# Reshaping a nanobody against a PIN domain protein

The surface this nanobody covers lies mostly near the C-terminal end of its target, a PIN domain-containing protein from Eggerthellaceae. Loops, helices and part of a strand form a largely hydrophobic patch there, with a few acidic side chains.

Target sequence: MRAFLDTNVILDYLLDSRGSFHDPAVQLMKLVASGWMEAGFSTSQATDLYYSLRKAAGDETARRCLRGLFALCELYPTPPSACVDALELPIADYEGAVQIETARANGCEFIITRNLRDFEDSSVPYIDPVGFLALFH

Starting nanobody: EVQLQASGGGLVQAGGSLRLSCAASRSLLEFFAQGWYRQAPGKQRELVASILFSGITYYPDSVKGRFAISRDNAENTVYLQMNSLKPEDTAVYYCNTYKTGEGNFWGQGTQVTVSS

In silico complex, binder last:
Amino acid sequence: MRAFLDTNVILDYLLDSRGSFHDPAVQLMKLVASGWMEAGFSTSQATDLYYSLRKAAGDETARRCLRGLFALCELYPTPPSACVDALELPIADYEGAVQIETARANGCEFIITRNLRDFEDSSVPYIDPVGFLALFH
Amino acid sequence: EVQLQASGGGLVQAGGSLRLSCAASRSLLEFFAQGWYRQAPGKQRELVASILFSGITYYPDSVKGRFAISRDNAENTVYLQMNSLKPEDTAVYYCNTYKTGEGNFWGQGTQVTVSS
């Protein structure tokens, strides 16, 4: 099983300041850490993750978190075609559209995101962390 | 909205088998996953099998190896094959389907009774 992680799901996991979103993200990443599920994120997300983590917790913590992510998760290359093809998707958020095309190009079966509105017209199946975890309990 | 109709329950001796069916009023391809749940008297409803759109299945340890979920997309039907049935499998069985952003849709239950 190969999943694509939306940026906010990764931040929900890494930052306990994310309220009720934090614990589901932690449980999801336990499935990844155990090898039950393969999951990852795109090369195009790496700088966005660094920026958000640096703002929340500073440069040293941001780099430590990224090292941990690279060890835990797959890092999917964003091919040039994903950026170009994303322009044609009926998705208002271009960043989300690039994530969808990157997920498709790397054979991801679905996207895990809590921003369901941003993915409403996605050709790649998508689900929120709580909804996904409920399918196994 | 989708309507789910579960059937196939009944009385069976321990060690026996049953096959449950759940017919959907819409294509199951529109949904992320389907599942079978059960609820025994005095207990909470529990998941016994799930199948994702991709065909990947999940079973809790209590039924793994004895129960099998399958889906016929052409017939919009989900099945639960229950083998080696035990008295503790006695429950009302419910099927459901999940659509991202809309949540769970439940069928009415079908009674399964396993006598010793």

Numbering is sequential along each chain and follows no antibody scheme. Every structure and effect on binding here is computed from a model's assessment of the interface, and none is measured. Each step alters the running best, initially the starting nanobody.

## 1. F53→R

The binder's F53, in CDR2, rests against target F110 and P125. What happens to binding in the F53→R variant?

Prediction: It likely drops sharply. The model cannot place the variant reliably, so no new contacts explain why trading the ring for a flexible, charged chain is so costly in this sequence. The starting nanobody remains the running best.

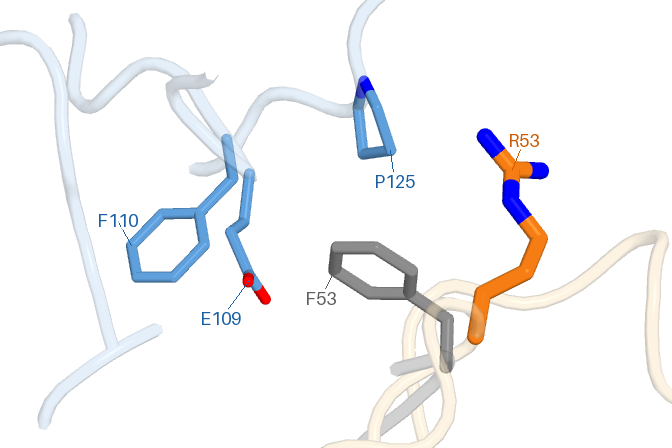
F53→R with the old side chain in gray, the new one in orange, and target E109, F110 and P125 in blue. In every panel, a dashed line is a polar contact in that particular model; only those that persist from model to model count as bonds in the text.

## 2. Y98→S

The binder's Y98, in CDR3, lies against target I127, G131 and L135 and hydrogen-bonds to D128. If the Y98→S variant were made, would it lose grip on the target?

Prediction: Yes, its grip is expected to loosen greatly, and no dependable bound arrangement emerges. Serine keeps a hydroxyl but is probably too short to cover the same surface. Y98 stays.

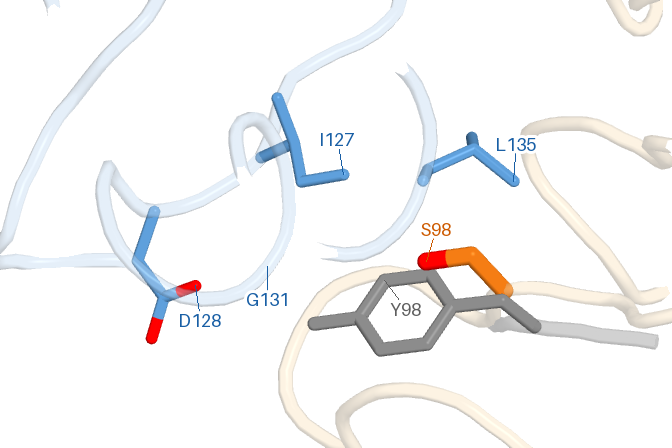
Y98→S beside target I127, D128, G131 and L135.

## 3. G101→Y

The binder's G101, in CDR3, only grazes target L116. What does G101→Y do to binding?

Prediction: It weakens modelled binding severely, leaving the nanobody's position uncertain. The ring may lack room, or the loop may need a backbone shape that glycine adopts most easily. The swap is dropped.

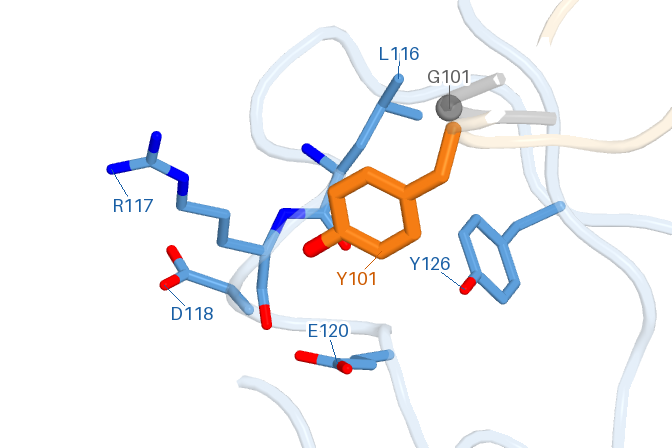
G101→Y near target L116, E120 and Y126.

## 4. I56→S

The binder's I56, in CDR2, touches target M1. If I56→S were the only difference from the running best, would binding remain the same?

Prediction: No, it is predicted to increase. Binder S56 hydrogen-bonds to target E109, and binder S54 now touches and hydrogen-bonds to that glutamate too. Meanwhile, binder S50 loses its bond to the target's L135 backbone, and binder L52 loses contact with target F136. Pairing small hydroxyl side chains with the carboxylate plausibly outweighs those losses. This variant becomes the running best.

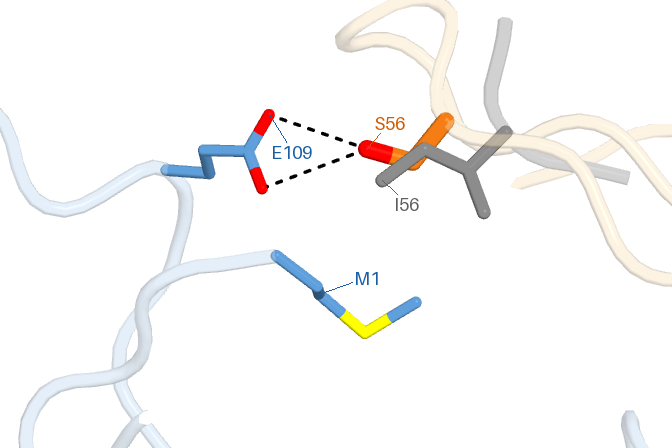
I56→S with target M1 and E109.

## 5. T100→W

The binder's T100, in CDR3, nestles against target L116, Y126 and I127 and hydrogen-bonds to the Y126 backbone. Is the interaction with the target likely to be reinforced by T100→W?

Prediction: No, it is likely undermined badly, with no convincing fit found. Tryptophan removes the hydroxyl and probably crowds a spot where the binder runs close to the target's backbone. T100 is kept.

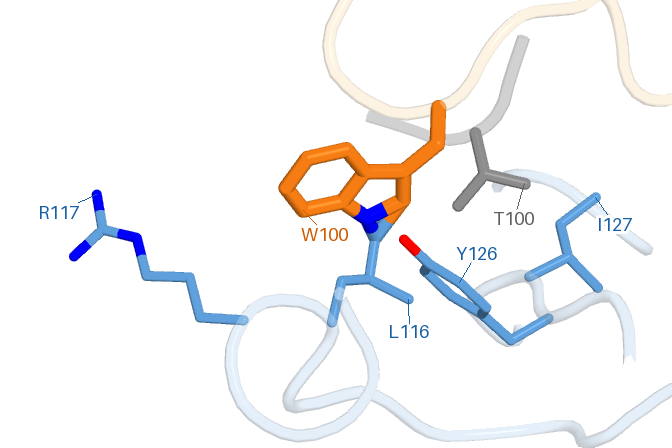
T100→W beside target L116, Y126 and I127.

## 6. F32→K

The binder's F32, in CDR1, sits among target F110, P125, Y126, I127 and L135. Does binding survive F32→K intact?

Prediction: No, computed binding weakens drastically, and the model settles on no clear complex. Lysine would presumably bury a charge among nonpolar groups while giving up the ring's broad contact. The running best is unchanged.

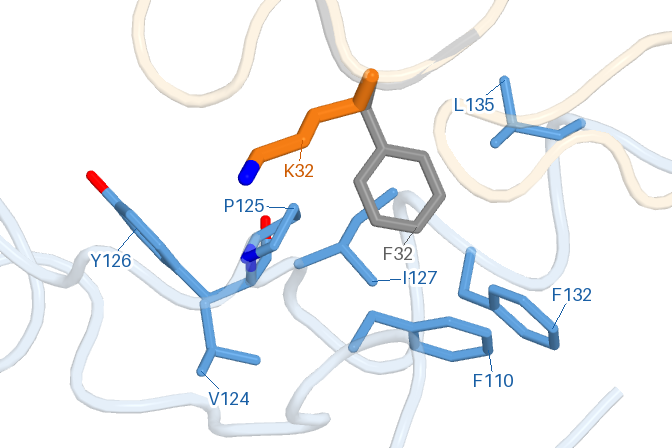
F32→K, superimposed on the earlier design's pose, with target F110, P125, I127 and L135.

## 7. L52→T

The binder's L52, in CDR2, leans on target M1 and F110 in the running best. What happens to binding in the L52→T variant?

Prediction: It likely falls steeply, and the binding geometry becomes doubtful. Shorter and more polar than leucine, threonine may fail to bridge these greasy side chains. L52 stays.

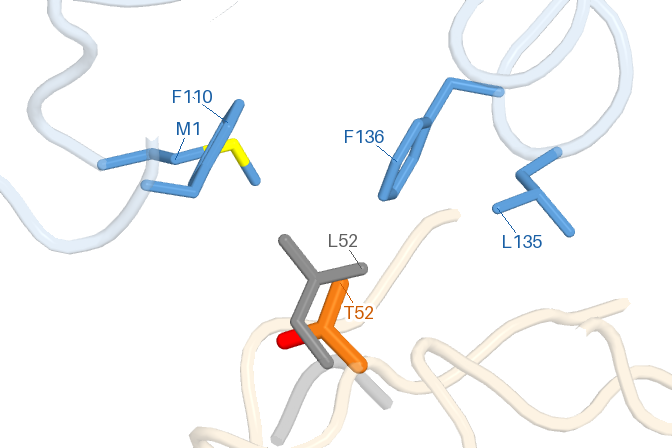
L52→T with target M1, F110, L135 and F136.

## 8. S50→E and L52→K

In the binder's CDR2, S50 brushes target L135 and F136, while L52 contacts target M1 and F110. If a variant with S50→E and L52→K were made, would it lose grip on the target?

Prediction: Yes, its predicted grip would be far looser, with no trustworthy placement. Both swaps bring charge to a nonpolar surface. Step 7 suggests that losing the leucine could be enough, but their separate effects are unknown. Neither is carried forward.

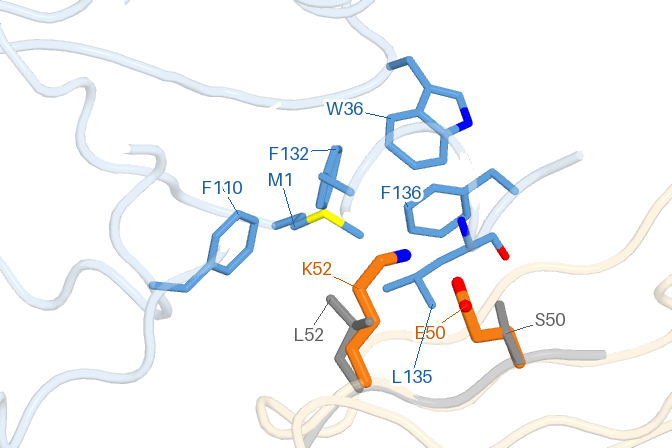
S50→E and L52→K, overlaid on the earlier design's pose, near target M1, F110, L135 and F136.

## 9. F32→W and Y98→W

The binder's F32 and Y98 both touch target I127 and L135, with the former also reaching target F110, P125 and Y126 and the latter target G131. What do F32→W and Y98→W together do to binding?

Prediction: They weaken predicted binding greatly, and the interface cannot be modelled with confidence. Both positions remain aromatic, so the larger rings may simply fit poorly, though either swap could be responsible. Both are discarded.

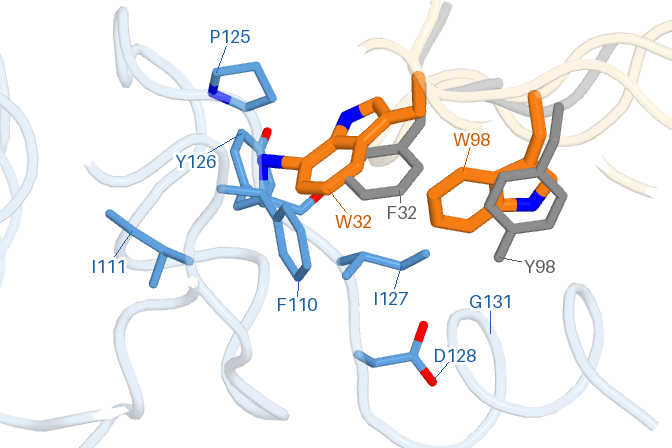
F32→W and Y98→W among target F110, P125, I127 and G131.

## 10. F32→Y

The binder's F32 presses a wholly nonpolar ring into the patch around target F110, I127 and L135, and tyrosine adds just a hydroxyl. If F32→Y were the only difference from the running best, would binding remain the same?

Prediction: No, it is expected to decrease markedly. No reliable arrangement shows where the hydroxyl goes, but it may clash or be buried without a hydrogen-bond partner. F32 is retained.

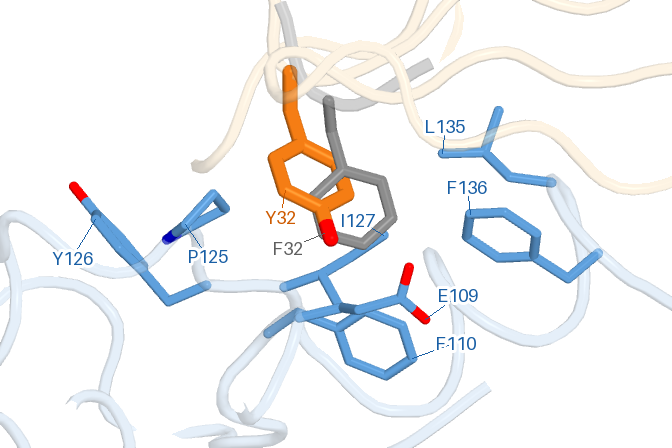
F32→Y with target F110, P125, I127 and L135.

## 11. S54→T and T100→D

The binder's S54, in CDR2, touches and hydrogen-bonds to target E109, while its T100 bonds to the target's Y126 backbone beside L116 and I127. Is the interaction likely to be reinforced by S54→T with T100→D?

Prediction: No, it is likely undermined severely, and the bound position is unresolved. Charged aspartate cannot donate a hydrogen bond as threonine does, and an extra methyl at binder position 54 might disturb the glutamate contact. The two effects cannot be separated, and neither swap is kept.

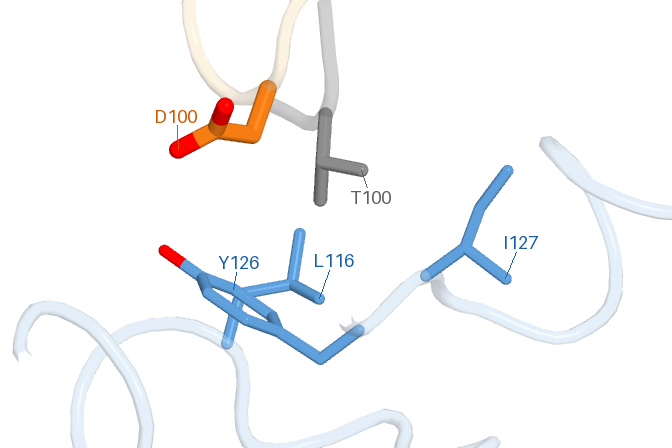
T100→D, placed on the earlier design's pose, with target L116, Y126 and I127.

## 12. G101→I

Having no side chain, the binder's G101 makes only glancing contact with target L116. Does binding survive G101→I intact?

Prediction: No, modelled binding is far weaker, with no well-defined complex. Since tyrosine also fares badly here, limited space or a need for glycine's flexibility seems to outweigh any added hydrophobic contact. G101 stays.

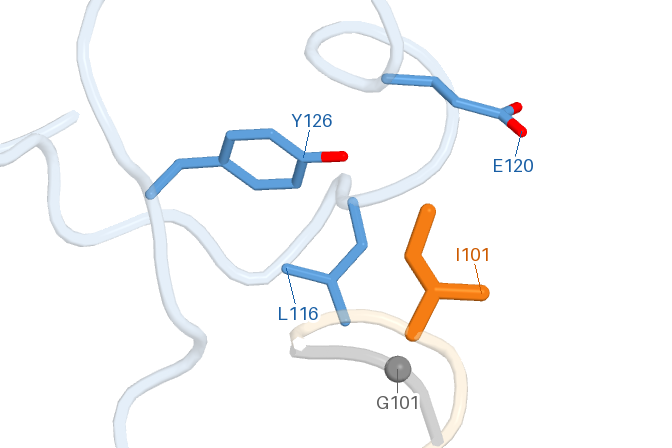
G101→I near target L116, E120 and Y126.

## 13. T100→K

The binder's T100 combines a hydrogen bond to the target's Y126 backbone with packing against target L116, Y126 and I127. What happens to binding in the T100→K variant?

Prediction: It likely goes far down, and the model finds no secure placement. Lysine can donate hydrogen bonds, but from the tip of a long chain. With the tryptophan and aspartate variants, this suggests a site suited to a compact, neutral side chain. The swap is set aside.

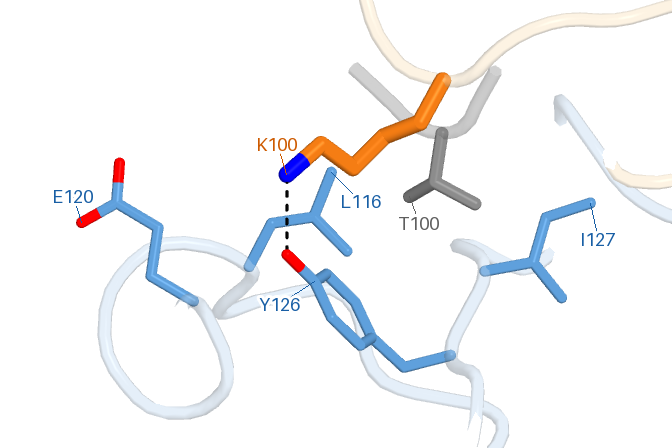
T100→K beside target L116, E120, Y126 and I127.

## 14. F32→L

The binder's F32 spans target F110, the P125 to I127 loop segment and L135. If the F32→L variant were made, would it lose grip on the target?

Prediction: Yes, its computed grip would loosen greatly, leaving the fit uncertain. Leucine is hydrophobic but smaller and not flat. Taken with lysine, tyrosine and the paired tryptophan swap, it suggests that phenylalanine's shape and nonpolar character both matter. F32 stays.

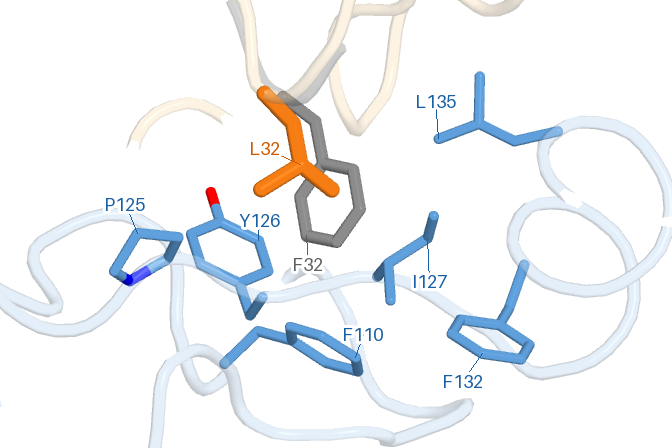
F32→L among target F110, P125, I127, F132 and L135.

## 15. F53→R

In the running best, which carries I56→S, the binder's F53 rests only on target P125. What does F53→R do to binding here?

Prediction: It strengthens predicted binding greatly. Binder R53 keeps the contact with target P125, presumably through its hydrocarbon stem, while binder A33 loses contact with target L135. These changes do not explain the gain.

The same swap fares very badly in step 1, and the only difference in background is I56→S. Perhaps the bonds to target E109 anchor CDR2 so that the ring becomes dispensable. This variant becomes the running best.

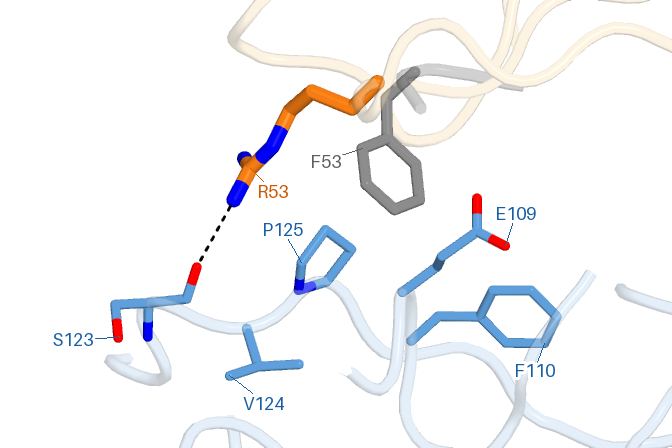
F53→R with target E109, F110, S123 and P125.

## 16. Q34→S and S50→R

The binder's Q34, in CDR1, has no consistent contact with the target, and its S50 just skims target F136. If Q34→S and S50→R were the only differences from the running best, would binding remain the same?

Prediction: No, it is predicted to increase greatly. Binder R50 lies against target L135 and F136 and hydrogen-bonds to the L135 backbone, while binder S34 makes no lasting contact. Arginine's length and charge plausibly suit the exposed carbonyls at a helix's C-terminal end, and the smaller serine may make room for it. Neither swap is tested alone, so the gain belongs to the pair, and both are kept.

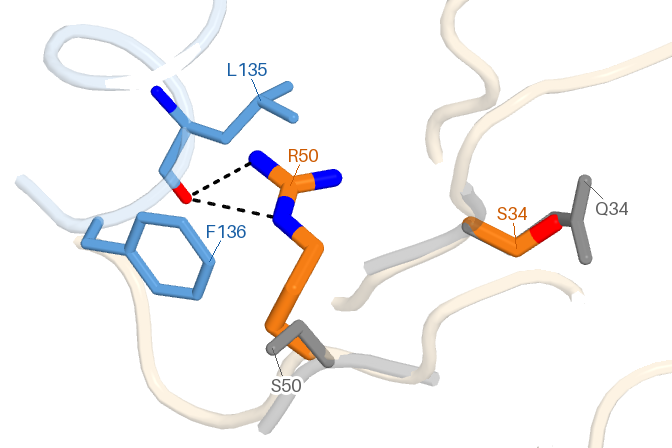
Q34→S and S50→R with target L135 and F136.

## What this target wants from a binder

The best design overall carries Q34→S, S50→R, F53→R and I56→S. It is predicted to bind far better than the start, through a confidently modelled interface.

Final nanobody: EVQLQASGGGLVQAGGSLRLSCAASRSLLEFFASGWYRQAPGKQRELVARILRSGSTYYPDSVKGRFAISRDNAENTVYLQMNSLKPEDTAVYYCNTYKTGEGNFWGQGTQVTVSS

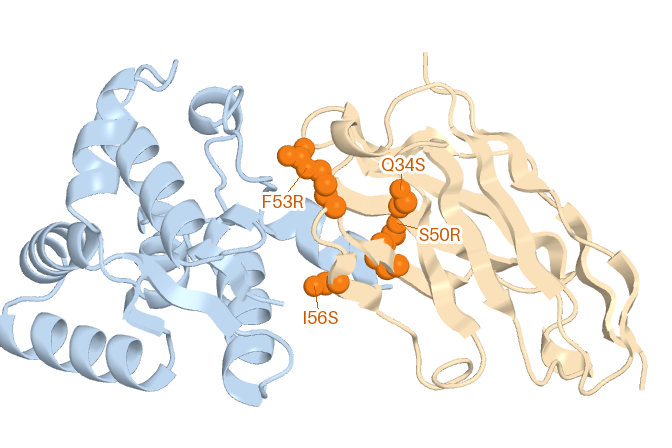
The whole final complex, with the target in pale blue, the binder in pale orange and side chains that differ from the start as orange spheres.

The predictions favor a closely fitted hydrophobic center. Binder F32 meets the patch around target F110, I127 and L135, flanked by binder Y98 on target I127 and L135 and binder L52 on target M1 and F110. Binder L47 and Y58, never varied, cover target F136. In CDR3, the predictions prefer compact T100, bonded to the target's Y126 backbone, followed by glycine.

Around that center, they favor polar side chains with partners in reach. Serines at binder positions 54 and 56 engage target E109. Binder R50, introduced with S34, bonds to the target's L135 backbone. Binder R53, favored only once S56 is present, rests on target P125 and in the final model also bonds to the target's S123 backbone.

The predictions argue against replacing binder F32 even with close relatives, shrinking binder L52 or Y98 to small polar residues, enlarging binder G101, or putting bulk or charge at binder position 100.